# Tuning a minibinder against a response regulator receiver protein

Our target is a response regulator receiver protein from Pseudomonadota.

Target sequence: MSLRVLLVDDSKVSRLALTKSLRKIDESLQISEVNSADAAEQHLANENVDLMLIDFNMPERDGLELAEVVTATYPHIKQTLVTANIQDAIRERAAEMGLAFIGKPVKPEELANIIGG

Starting binder sequence: SDRERLERMIERMLDAMDGYDIDPEFFMELLAILDDDSLSFAEAERLIREAFRRYREELRRRYQ

Predicted complex (target, then binder):
């Protein structure tokens, strides 16, 4: 069964890079992309998702705000927070929520671990 | 912002390469430069331009 992955990131370059890297890791992945927390919630209301990669820095609502809603409403989704901002407070908050965490710059091996793990 | 300026530059340069099947590794290289907080705008711009120059040369050799 192929994994259904939702990329949440307001950067078009980031989504393009991550999508192409993920497809190289596993061509069978069903990858959807959204550019905001609001768009992510709309997607989740209509489509099943197994795994989310969520960028922290997004306008309006940040990635932790989205992750909190997803944890409460869709506890079955495995979430990974991706961020250049690796301040201890953010890392600790993600850990409290049970989120996996990847620091930028994202490395293909970290993506492979998330998909395979 | 500087990041938005760099992203627009990358988008324009990618549009100029429309019609090529660009390797995932090149996209990940661009993203790594874009996300490197230690780089000034000028340094990031230079590295992005060098990456595109190198990659265009690689494509040219590949399609001979």
């Amino acid at each position: 069964m192929s994994l259904r992955v939702l990329l949440v990131d307001d950067s078009k370059v980031s989504r393009l890079a991550l999508t192409k890297s993920l497809r190289k890791i596993d061509e069978s992945l069903q990858i959807s992309e959204v550019n905001s927390a609001d768009a992510a919630e709309q997607h989740l209301a209509n489509e099943n998702v197994d795994l989310m990669l969520i960028d922290f820095n997004m306008p309006e609502r940040d990635g932790l705000e989205l992750a909190e809603v997803v944890t409460a409403t869709y506890p079955h989704i495995k979430q990974t927070l991706v961020t250049a901002n690796i301040q201890d407070a953010i890392r600790e908050r993600a850990a409290e929520m049970g989120l996996a965490f990847i620091g930028k710059p994202v490395k293909p091996e970290e993506l492979a671990n998330i998909i395979g793990g | 912002s500087d990041r938005e300026r760099l992203e627009r530059m990358i988008e324009r340069m990618l549009d100029a390469m429309d019609g090529y099947d660009i390797d995932p590794e090149f996209f990940m290289e661009l993203l790594a430069i874009l996300d490197d907080d230690s780089l000034s705008f000028a340094e990031a711009e230079r590295l992005i331009r060098e990456a595109f120059r190198r990659y265009r040369e690689e494509l040219r050799r590949r399609y001979q």

Every structure here, and every verdict on whether a mutation helps, hurts or leaves binding alone, is computed rather than measured.

## Trial 1

We begin with p.Arg3Asn + p.Met28Ser, which ranks far worse than the starting design. Originally, Arg3 in the binder's first helix hydrogen-bonds to target Ser14, while Met28 in its second helix lies against target Ala17, Ser21, Val106 and Pro108. Shorter side chains may lose that reach, but the variant cannot be placed reliably, so we cannot tell.

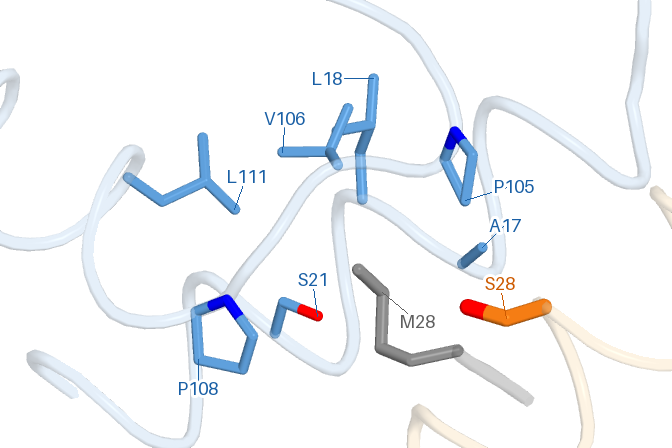
Here is p.Met28Ser, with the old side chain gray, the new one orange, and target residues including Ala17, Ser21 and Val106 blue. Here and below, any dashes link polar atoms that lie close in one sampled model; a bond that most other predictions lack is treated as absent in the text.

## Trial 2

The combination p.Met28Asn + p.Leu31Ile + p.Ala32Arg is predicted to impair binding. Binder Asn28 trades methionine's broad packing for contact with target Pro105 and a hydrogen bond to the target's Val106 backbone. Binder Ile31 keeps target Ser14 but leaves Ala17 and Leu18, and binder Arg32 also meets Pro105. Thinner nonpolar packing may be the cost. The starting design remains the current lead.

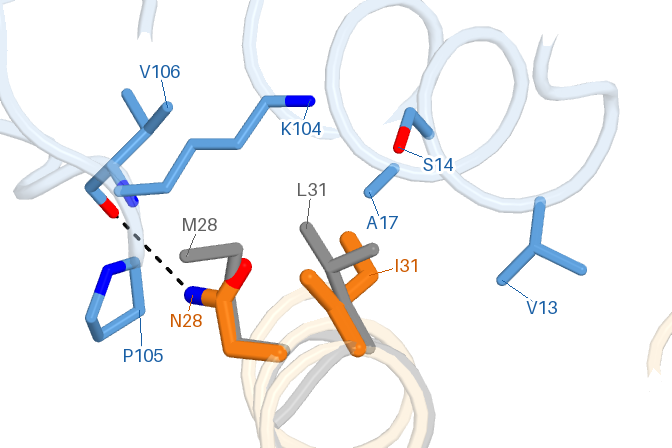
We see p.Met28Asn + p.Leu31Ile near target Ser14, Ala17, Pro105 and Val106, with the old binder overlaid on the new pose.

## Trial 3

With p.Ile10Phe + p.Pro24Glu + p.Met28Asp, we expect a weaker binder. Binder Phe10 touches target Val13, as isoleucine does. Both new acids form salt bridges to target Lys20 in place of the earlier packing, and the binder shifts. Those charge pairs apparently fail to repay what is lost.

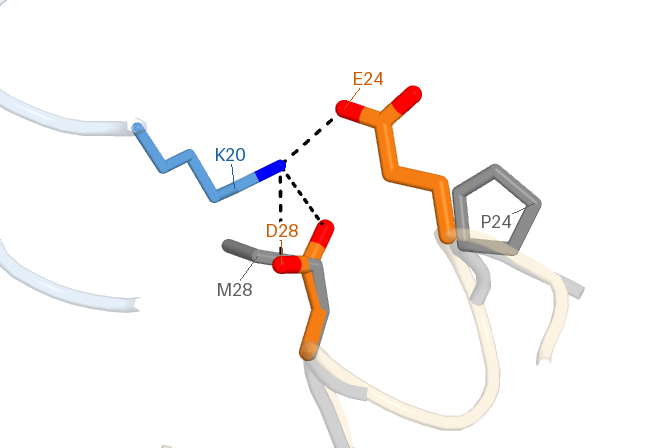
Target Lys20 appears with p.Pro24Glu + p.Met28Asp, the old binder overlaid on the new pose.

## Trial 4

Next, p.Phe27Leu + p.Leu31Ile is expected to enhance affinity. In the binder's second helix, Leu27 covers the same target residues as phenylalanine: Leu16, Ala17 and Lys20. One turn along, binder residue 31 keeps target Ser14 and exchanges Ala17 and Leu18 for Val13. Both positions stay hydrophobic, suggesting a better fit of shape, though we cannot divide the credit. We carry both mutations forward in the current lead.

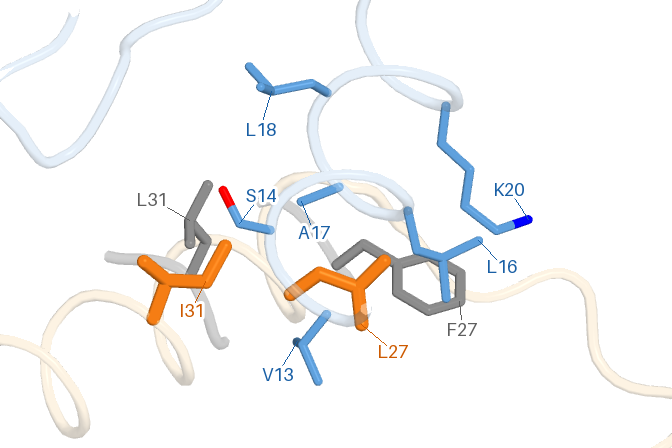
This view shows p.Phe27Leu + p.Leu31Ile with target Val13, Ser14, Leu16, Ala17 and Lys20.

## Trial 5

The pair p.Leu14Glu + p.Asp21Pro is predicted to destabilize the complex severely. In the current lead, Leu14 grazes target Leu16, and the binder's loop residue Asp21 forms a salt bridge with target Lys20. Proline cannot supply that charge, and glutamate might disturb the binder's own packing, but no dependable model of the complex emerges to check either idea.

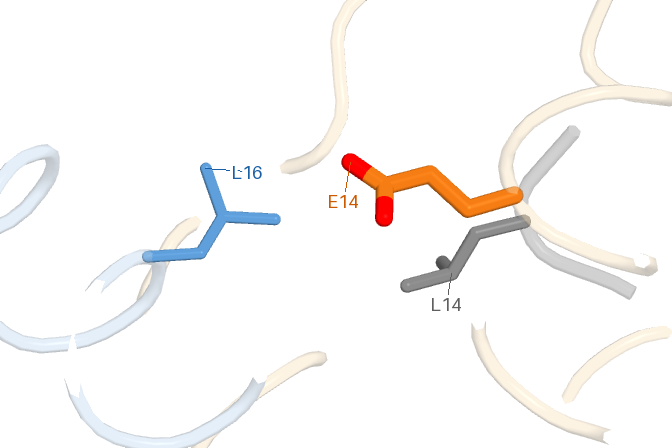
Here p.Leu14Glu is drawn with target Leu16.

## Trial 6

Now take p.Glu7Asn + p.Ile22Glu + p.Leu27Val, which ranks far below the current lead. Binder Asn7 keeps the hydrogen bond to target Ser11 but loses glutamate's packing, and the binder's loop position 22 stays at the margin. Binder Val27 touches target Val13 and Ala17, giving up Leu16 and Lys20. Valine may be too short for this surface.

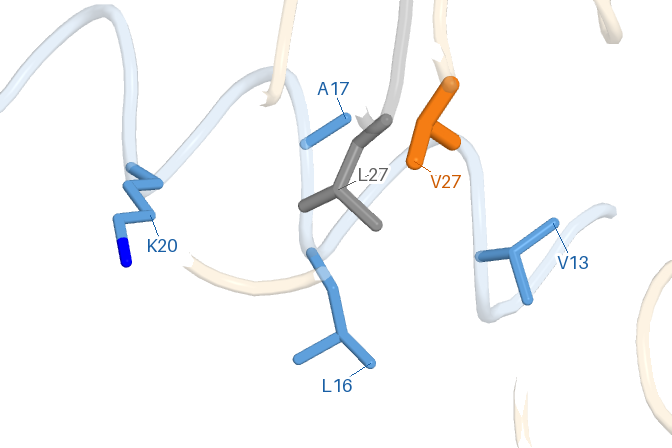
We see p.Leu27Val with target Val13, Leu16, Ala17 and Lys20.

## Trial 7

For p.Glu7Asp + p.Met28Ser + p.Ala32Glu, we expect sharply reduced affinity. Binder Asp7 keeps target Ser11 and adds hydrogen bonds to the target backbone at Lys12 and Val13. However, binder Ser28 loses methionine's hold on target Ala17, Leu18 and Val106, and binder Glu32 only brushes target Pro105. Binder Pro24 loses packing too, so a loosened second helix may outweigh the new bonds.

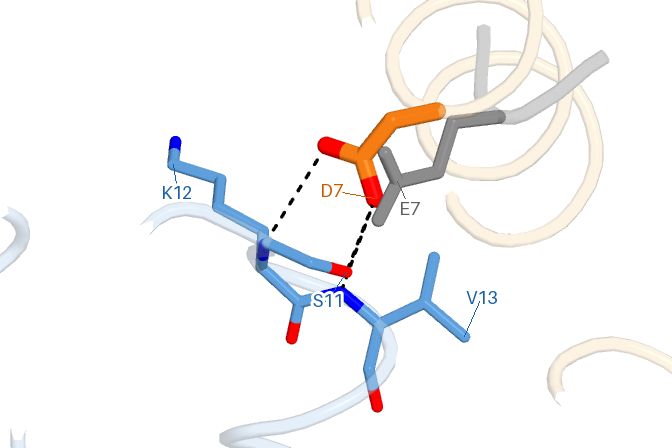
Target Ser11, Lys12 and Val13 are shown with p.Glu7Asp.

## Trial 8

The variant p.Glu4Ala + p.Met28Asn ranks about level with the current lead, which we keep. Binder position 4 has no lasting target contact either way. Binder Asn28 rests on target Pro105 instead of Ala17, Leu18 and Val106. Notice that methionine seems replaceable here, which cautions us against blaming earlier losses on its removal alone.

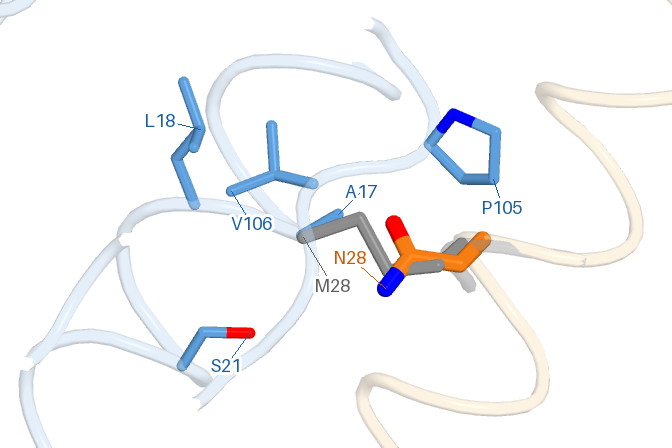
This view shows p.Met28Asn with target Ala17, Leu18, Pro105 and Val106.

## Trial 9

Together, p.Asp21Leu + p.Glu25Arg + p.Ala32Leu are predicted to impair binding greatly. Binder Asp21 and Glu25 pair with target Lys20 and Lys24 in the current lead, where binder Ala32 makes no persistent contact. Removing both acids and putting arginine near those lysines plausibly spoils the charge match, although the variant's placement is uncertain.

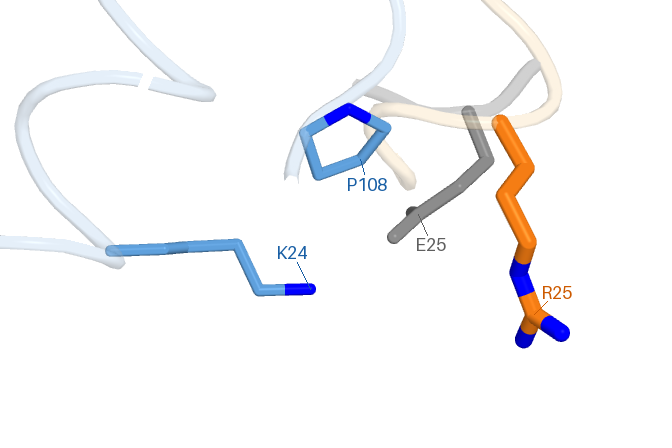
Here p.Glu25Arg appears with target Lys24 and Pro108, the variant overlaid on the earlier design's pose.

## Trial 10

With p.Glu7Phe + p.Ile10Val + p.Met28Ile, a much weaker binder is expected. Phenylalanine cannot make binder Glu7's hydrogen bond to target Ser11, valine shortens a side chain resting on target Val13, and isoleucine puts a branch where flexible methionine meets the target. Any of these could matter, and we have no trustworthy arrangement to inspect.

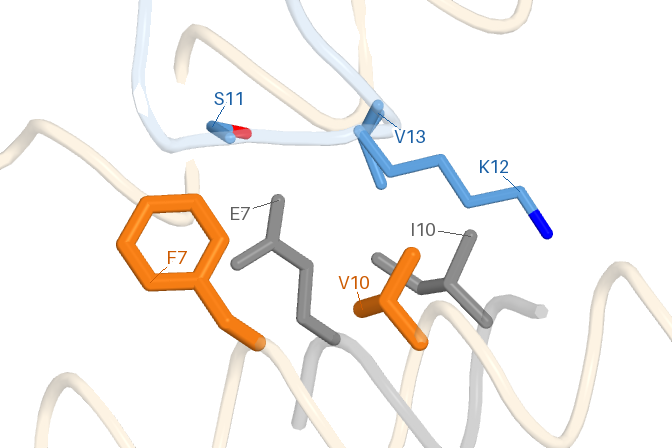
We see p.Glu7Phe + p.Ile10Val with target Ser11, Lys12 and Val13.

## Trial 11

The pair p.Met9Leu + p.Asp35Asn leaves predicted binding essentially unchanged. Binder position 9 stays out of the interface. Binder Asn35 gives up aspartate's salt bridge to target Lys104 and settles against target Ala84, so that bridge appears dispensable. Neither mutation is adopted from this trial.

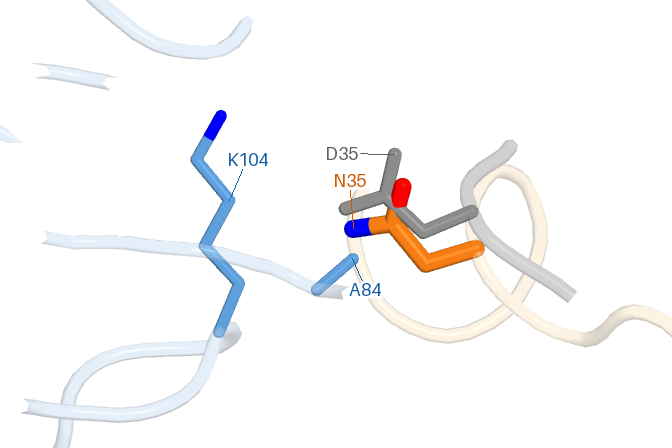
Target Ala84 and Lys104 are drawn with p.Asp35Asn.

## Trial 12

Next comes p.Pro24Asp + p.Leu27Val, which ranks far worse. In the current lead, Pro24 lies against target Lys20, Ser21 and Lys24, and binder Leu27 covers target Leu16, Ala17 and Lys20. The variant has no convincing placement. Adding a charge while trimming a hydrophobic side chain may leave too little nonpolar surface against this target helix.

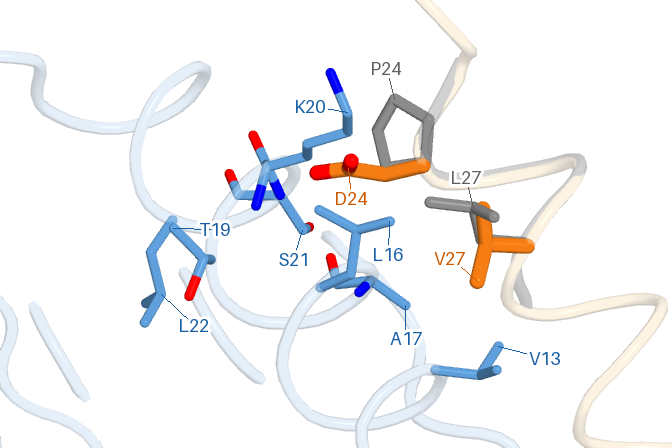
Overlaid on the earlier design's pose, p.Pro24Asp + p.Leu27Val is shown with target Leu16, Ala17, Lys20 and Ser21.

## Trial 13

Now take p.Glu7Lys + p.Pro24Leu + p.Asp35Asn, which is predicted to stabilize the complex. Binder Lys7 loses glutamate's hydrogen bond to target Ser11 but still touches it, and its reversed charge pairs with target Asp10. Binder Leu24 lies on target Ala17 and Ser21, small residues that plausibly leave room for a larger hydrophobic group. Binder Asn35 again exchanges target Lys104 for Ala84.

The whole binder also shifts: its Arg8 now hydrogen-bonds to the backbone of target Asp10, and its Leu14 reaches target Val13. Since Asn35 was part of a neutral pair earlier, positions 7 and 24 are likelier contributors, but neither is isolated. All three mutations enter the current lead.

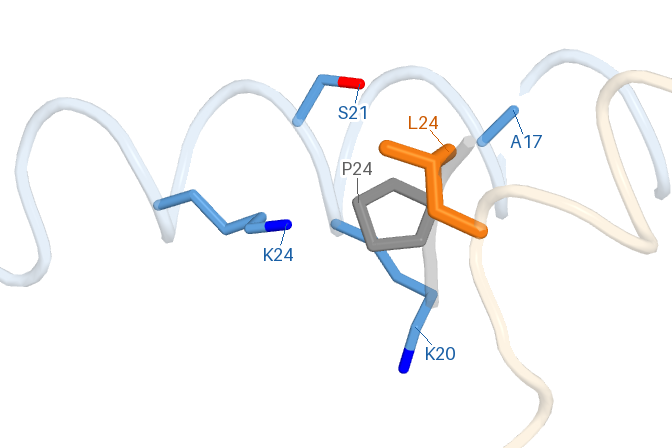
This view shows p.Pro24Leu with target Ala17, Lys20, Ser21 and Lys24.

## Trial 14

The combination p.Leu27Phe + p.Asn35Leu is expected to reduce affinity substantially. Binder Phe27 keeps leucine's contacts with target Val13, Leu16 and Ala17 and adds Lys20, while binder Leu35 touches target Lys104 as well as Ala84. Elsewhere, though, binder Arg8 loses its hydrogen bond and binder Ile31 leaves target Pro105. Extra bulk may gain local contact at the expense of overall fit.

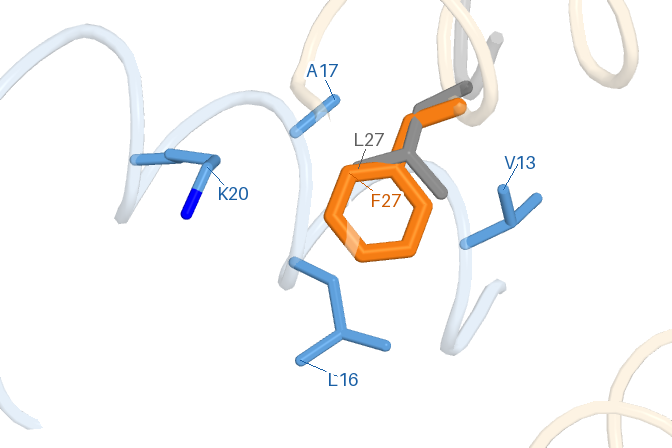
Here p.Leu27Phe is drawn with target Val13, Leu16, Ala17 and Lys20.

## Trial 15

Three side chains shorten in p.Glu11Asp + p.Leu24Val + p.Leu27Val, and the design ranks much worse. Binder Asp11 stays on target Lys12 and adds a hydrogen bond to its backbone. Binder Val24 leaves target Ala17 and Ser21 for Lys20, and binder Val27 loses target Val13. The binder's Ile31 and Asn35 also shed contacts, suggesting that leucine's reach helps seat the second helix.

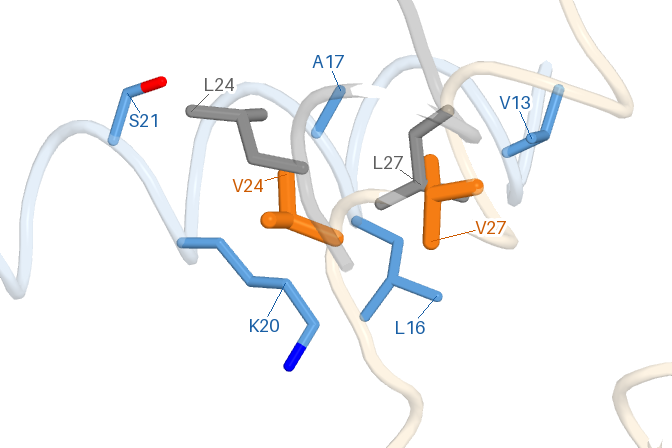
We see p.Leu24Val + p.Leu27Val with target Val13, Leu16, Ala17, Lys20 and Ser21.

## Trial 16

With p.Lys7Ile + p.Ile22Leu, expected affinity is about the same, and the current lead stands. Binder Ile7 rests against target Asp10 and Ser11 without lysine's salt bridge, but binder Arg3 now pairs with that aspartate, perhaps compensating. Binder residue 22 hydrogen-bonds to target Lys20 through its own backbone, a bond that leucine preserves.

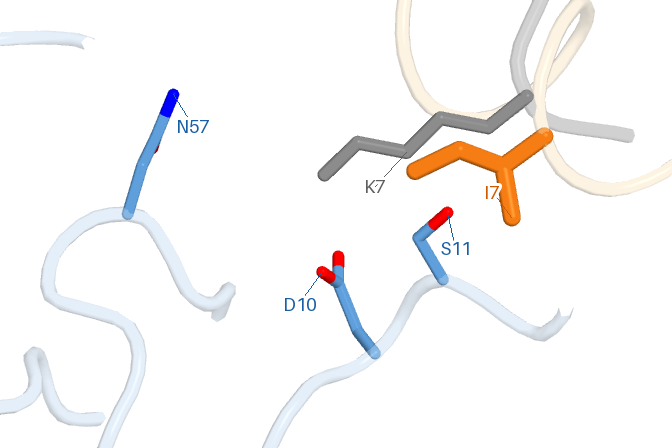
Target Asp10, Ser11 and Asn57 appear with p.Lys7Ile.

## Trial 17

The pair p.Arg8Met + p.Leu34Arg is predicted to destabilize the complex markedly. Binder Met8 loses arginine's hydrogen bond to the target's Asp10 backbone. Binder position 34, previously at the fringe, now hydrogen-bonds to target Ser11 and Ser14 but brings positive charge near target Lys104. The lost bond, the repulsion or both could be responsible.

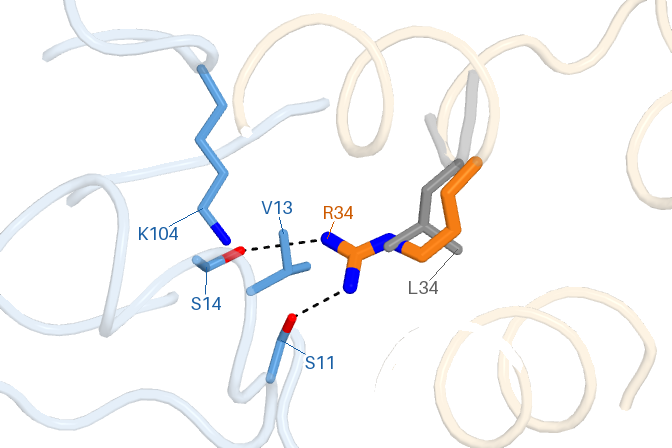
This view shows p.Leu34Arg with target Ser11, Val13, Ser14 and Lys104.

## Trial 18

From p.Lys7Glu + p.Asp15Tyr + p.Leu24Asp, we expect a far weaker binder. These mutations remove the binder's salt-bridge partners for target Asp10 and Lys12, and put an acid where leucine covers target Ala17 and Ser21. Both charge matching and packing probably suffer, though the modelled complex is too uncertain to show it.

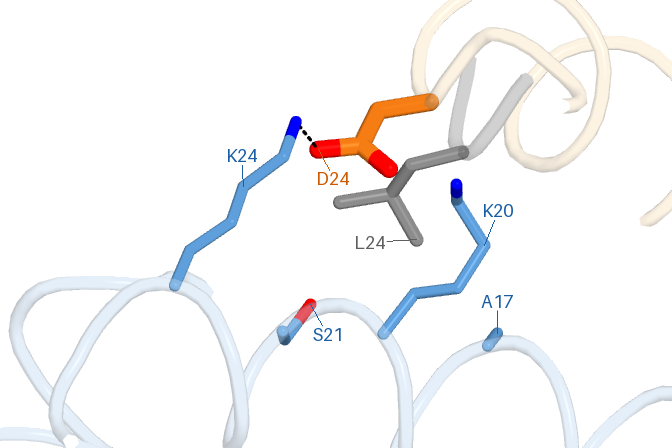
Here p.Leu24Asp is drawn with target Ala17, Lys20, Ser21 and Lys24.

## Trial 19

The variant p.Arg8Lys + p.Ile22Asp + p.Leu34His ranks far worse than the current lead. Binder Lys8 keeps the charge but loses the hydrogen bond to target Asp10, perhaps lacking arginine's reach. In the binder's loop, the backbone bond to target Lys20 passes from residue 22 to Asp21, which loses its salt bridge. Binder His34 lacks even leucine's faint contact with target Ser11 and Val13.

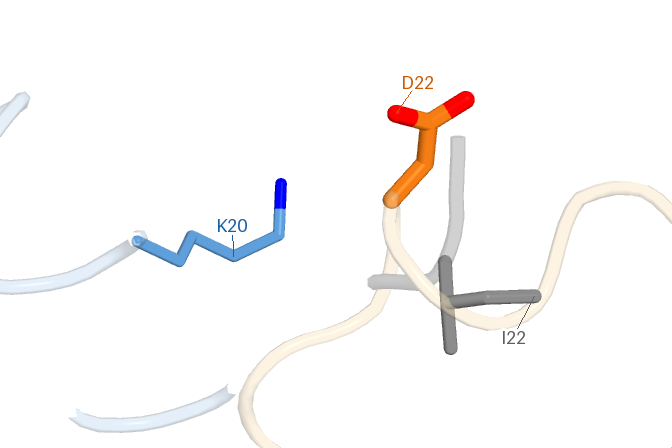
We see p.Ile22Asp with target Lys20.

## What this target wants from a binder

The best design overall comes from trial 13. It carries p.Glu7Lys + p.Pro24Leu + p.Phe27Leu + p.Leu31Ile + p.Asp35Asn, ranks far better than the start, and has a confidently predicted interface.

Final binder sequence: SDRERLKRMIERMLDAMDGYDIDLEFLMELIAILNDDSLSFAEAERLIREAFRRYREELRRRYQ

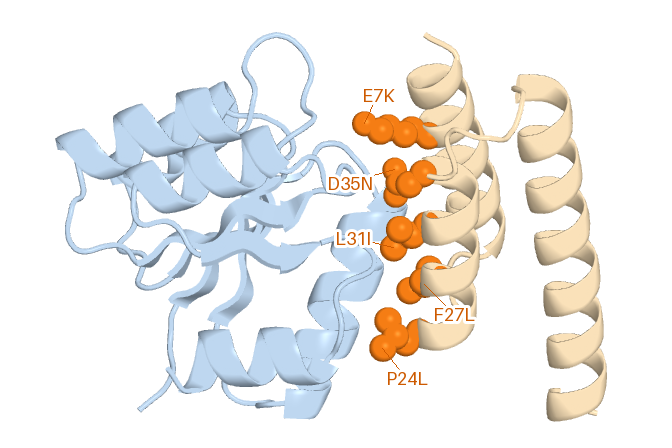
The whole final complex has the target pale blue, the binder pale orange, and side chains that differ from the start as orange spheres.

The predictions favor an aliphatic center against the target helix running through Val13, Leu16, Ala17 and Ser21. Binder Ile10, Leu14, Leu27, Leu30 and Ile31 gather around target Val13, and binder Leu24 extends that surface. Leucine is the favored choice at binder positions 24 and 27.

Around this center, they favor complementary polar groups: binder Lys7 and Arg8 at target Asp10, binder Glu11 and Asp15 at target Lys12, and binder Asp21 at target Lys20. There is some freedom, since designs with Ile7, Leu22 or Asn28 hold their rank, and binder position 35 accepts aspartate or asparagine.

The predictions disfavor binders with valine at 27, an acid at 22 or 24, serine at 28, or arginine or histidine at 34, as well as those that give up Arg8 or Asp21. Each of these changes comes with other mutations, so we treat them as warnings rather than isolated effects. Overall, the favored binder keeps leucine-sized packing in the middle and matching charges at the rim.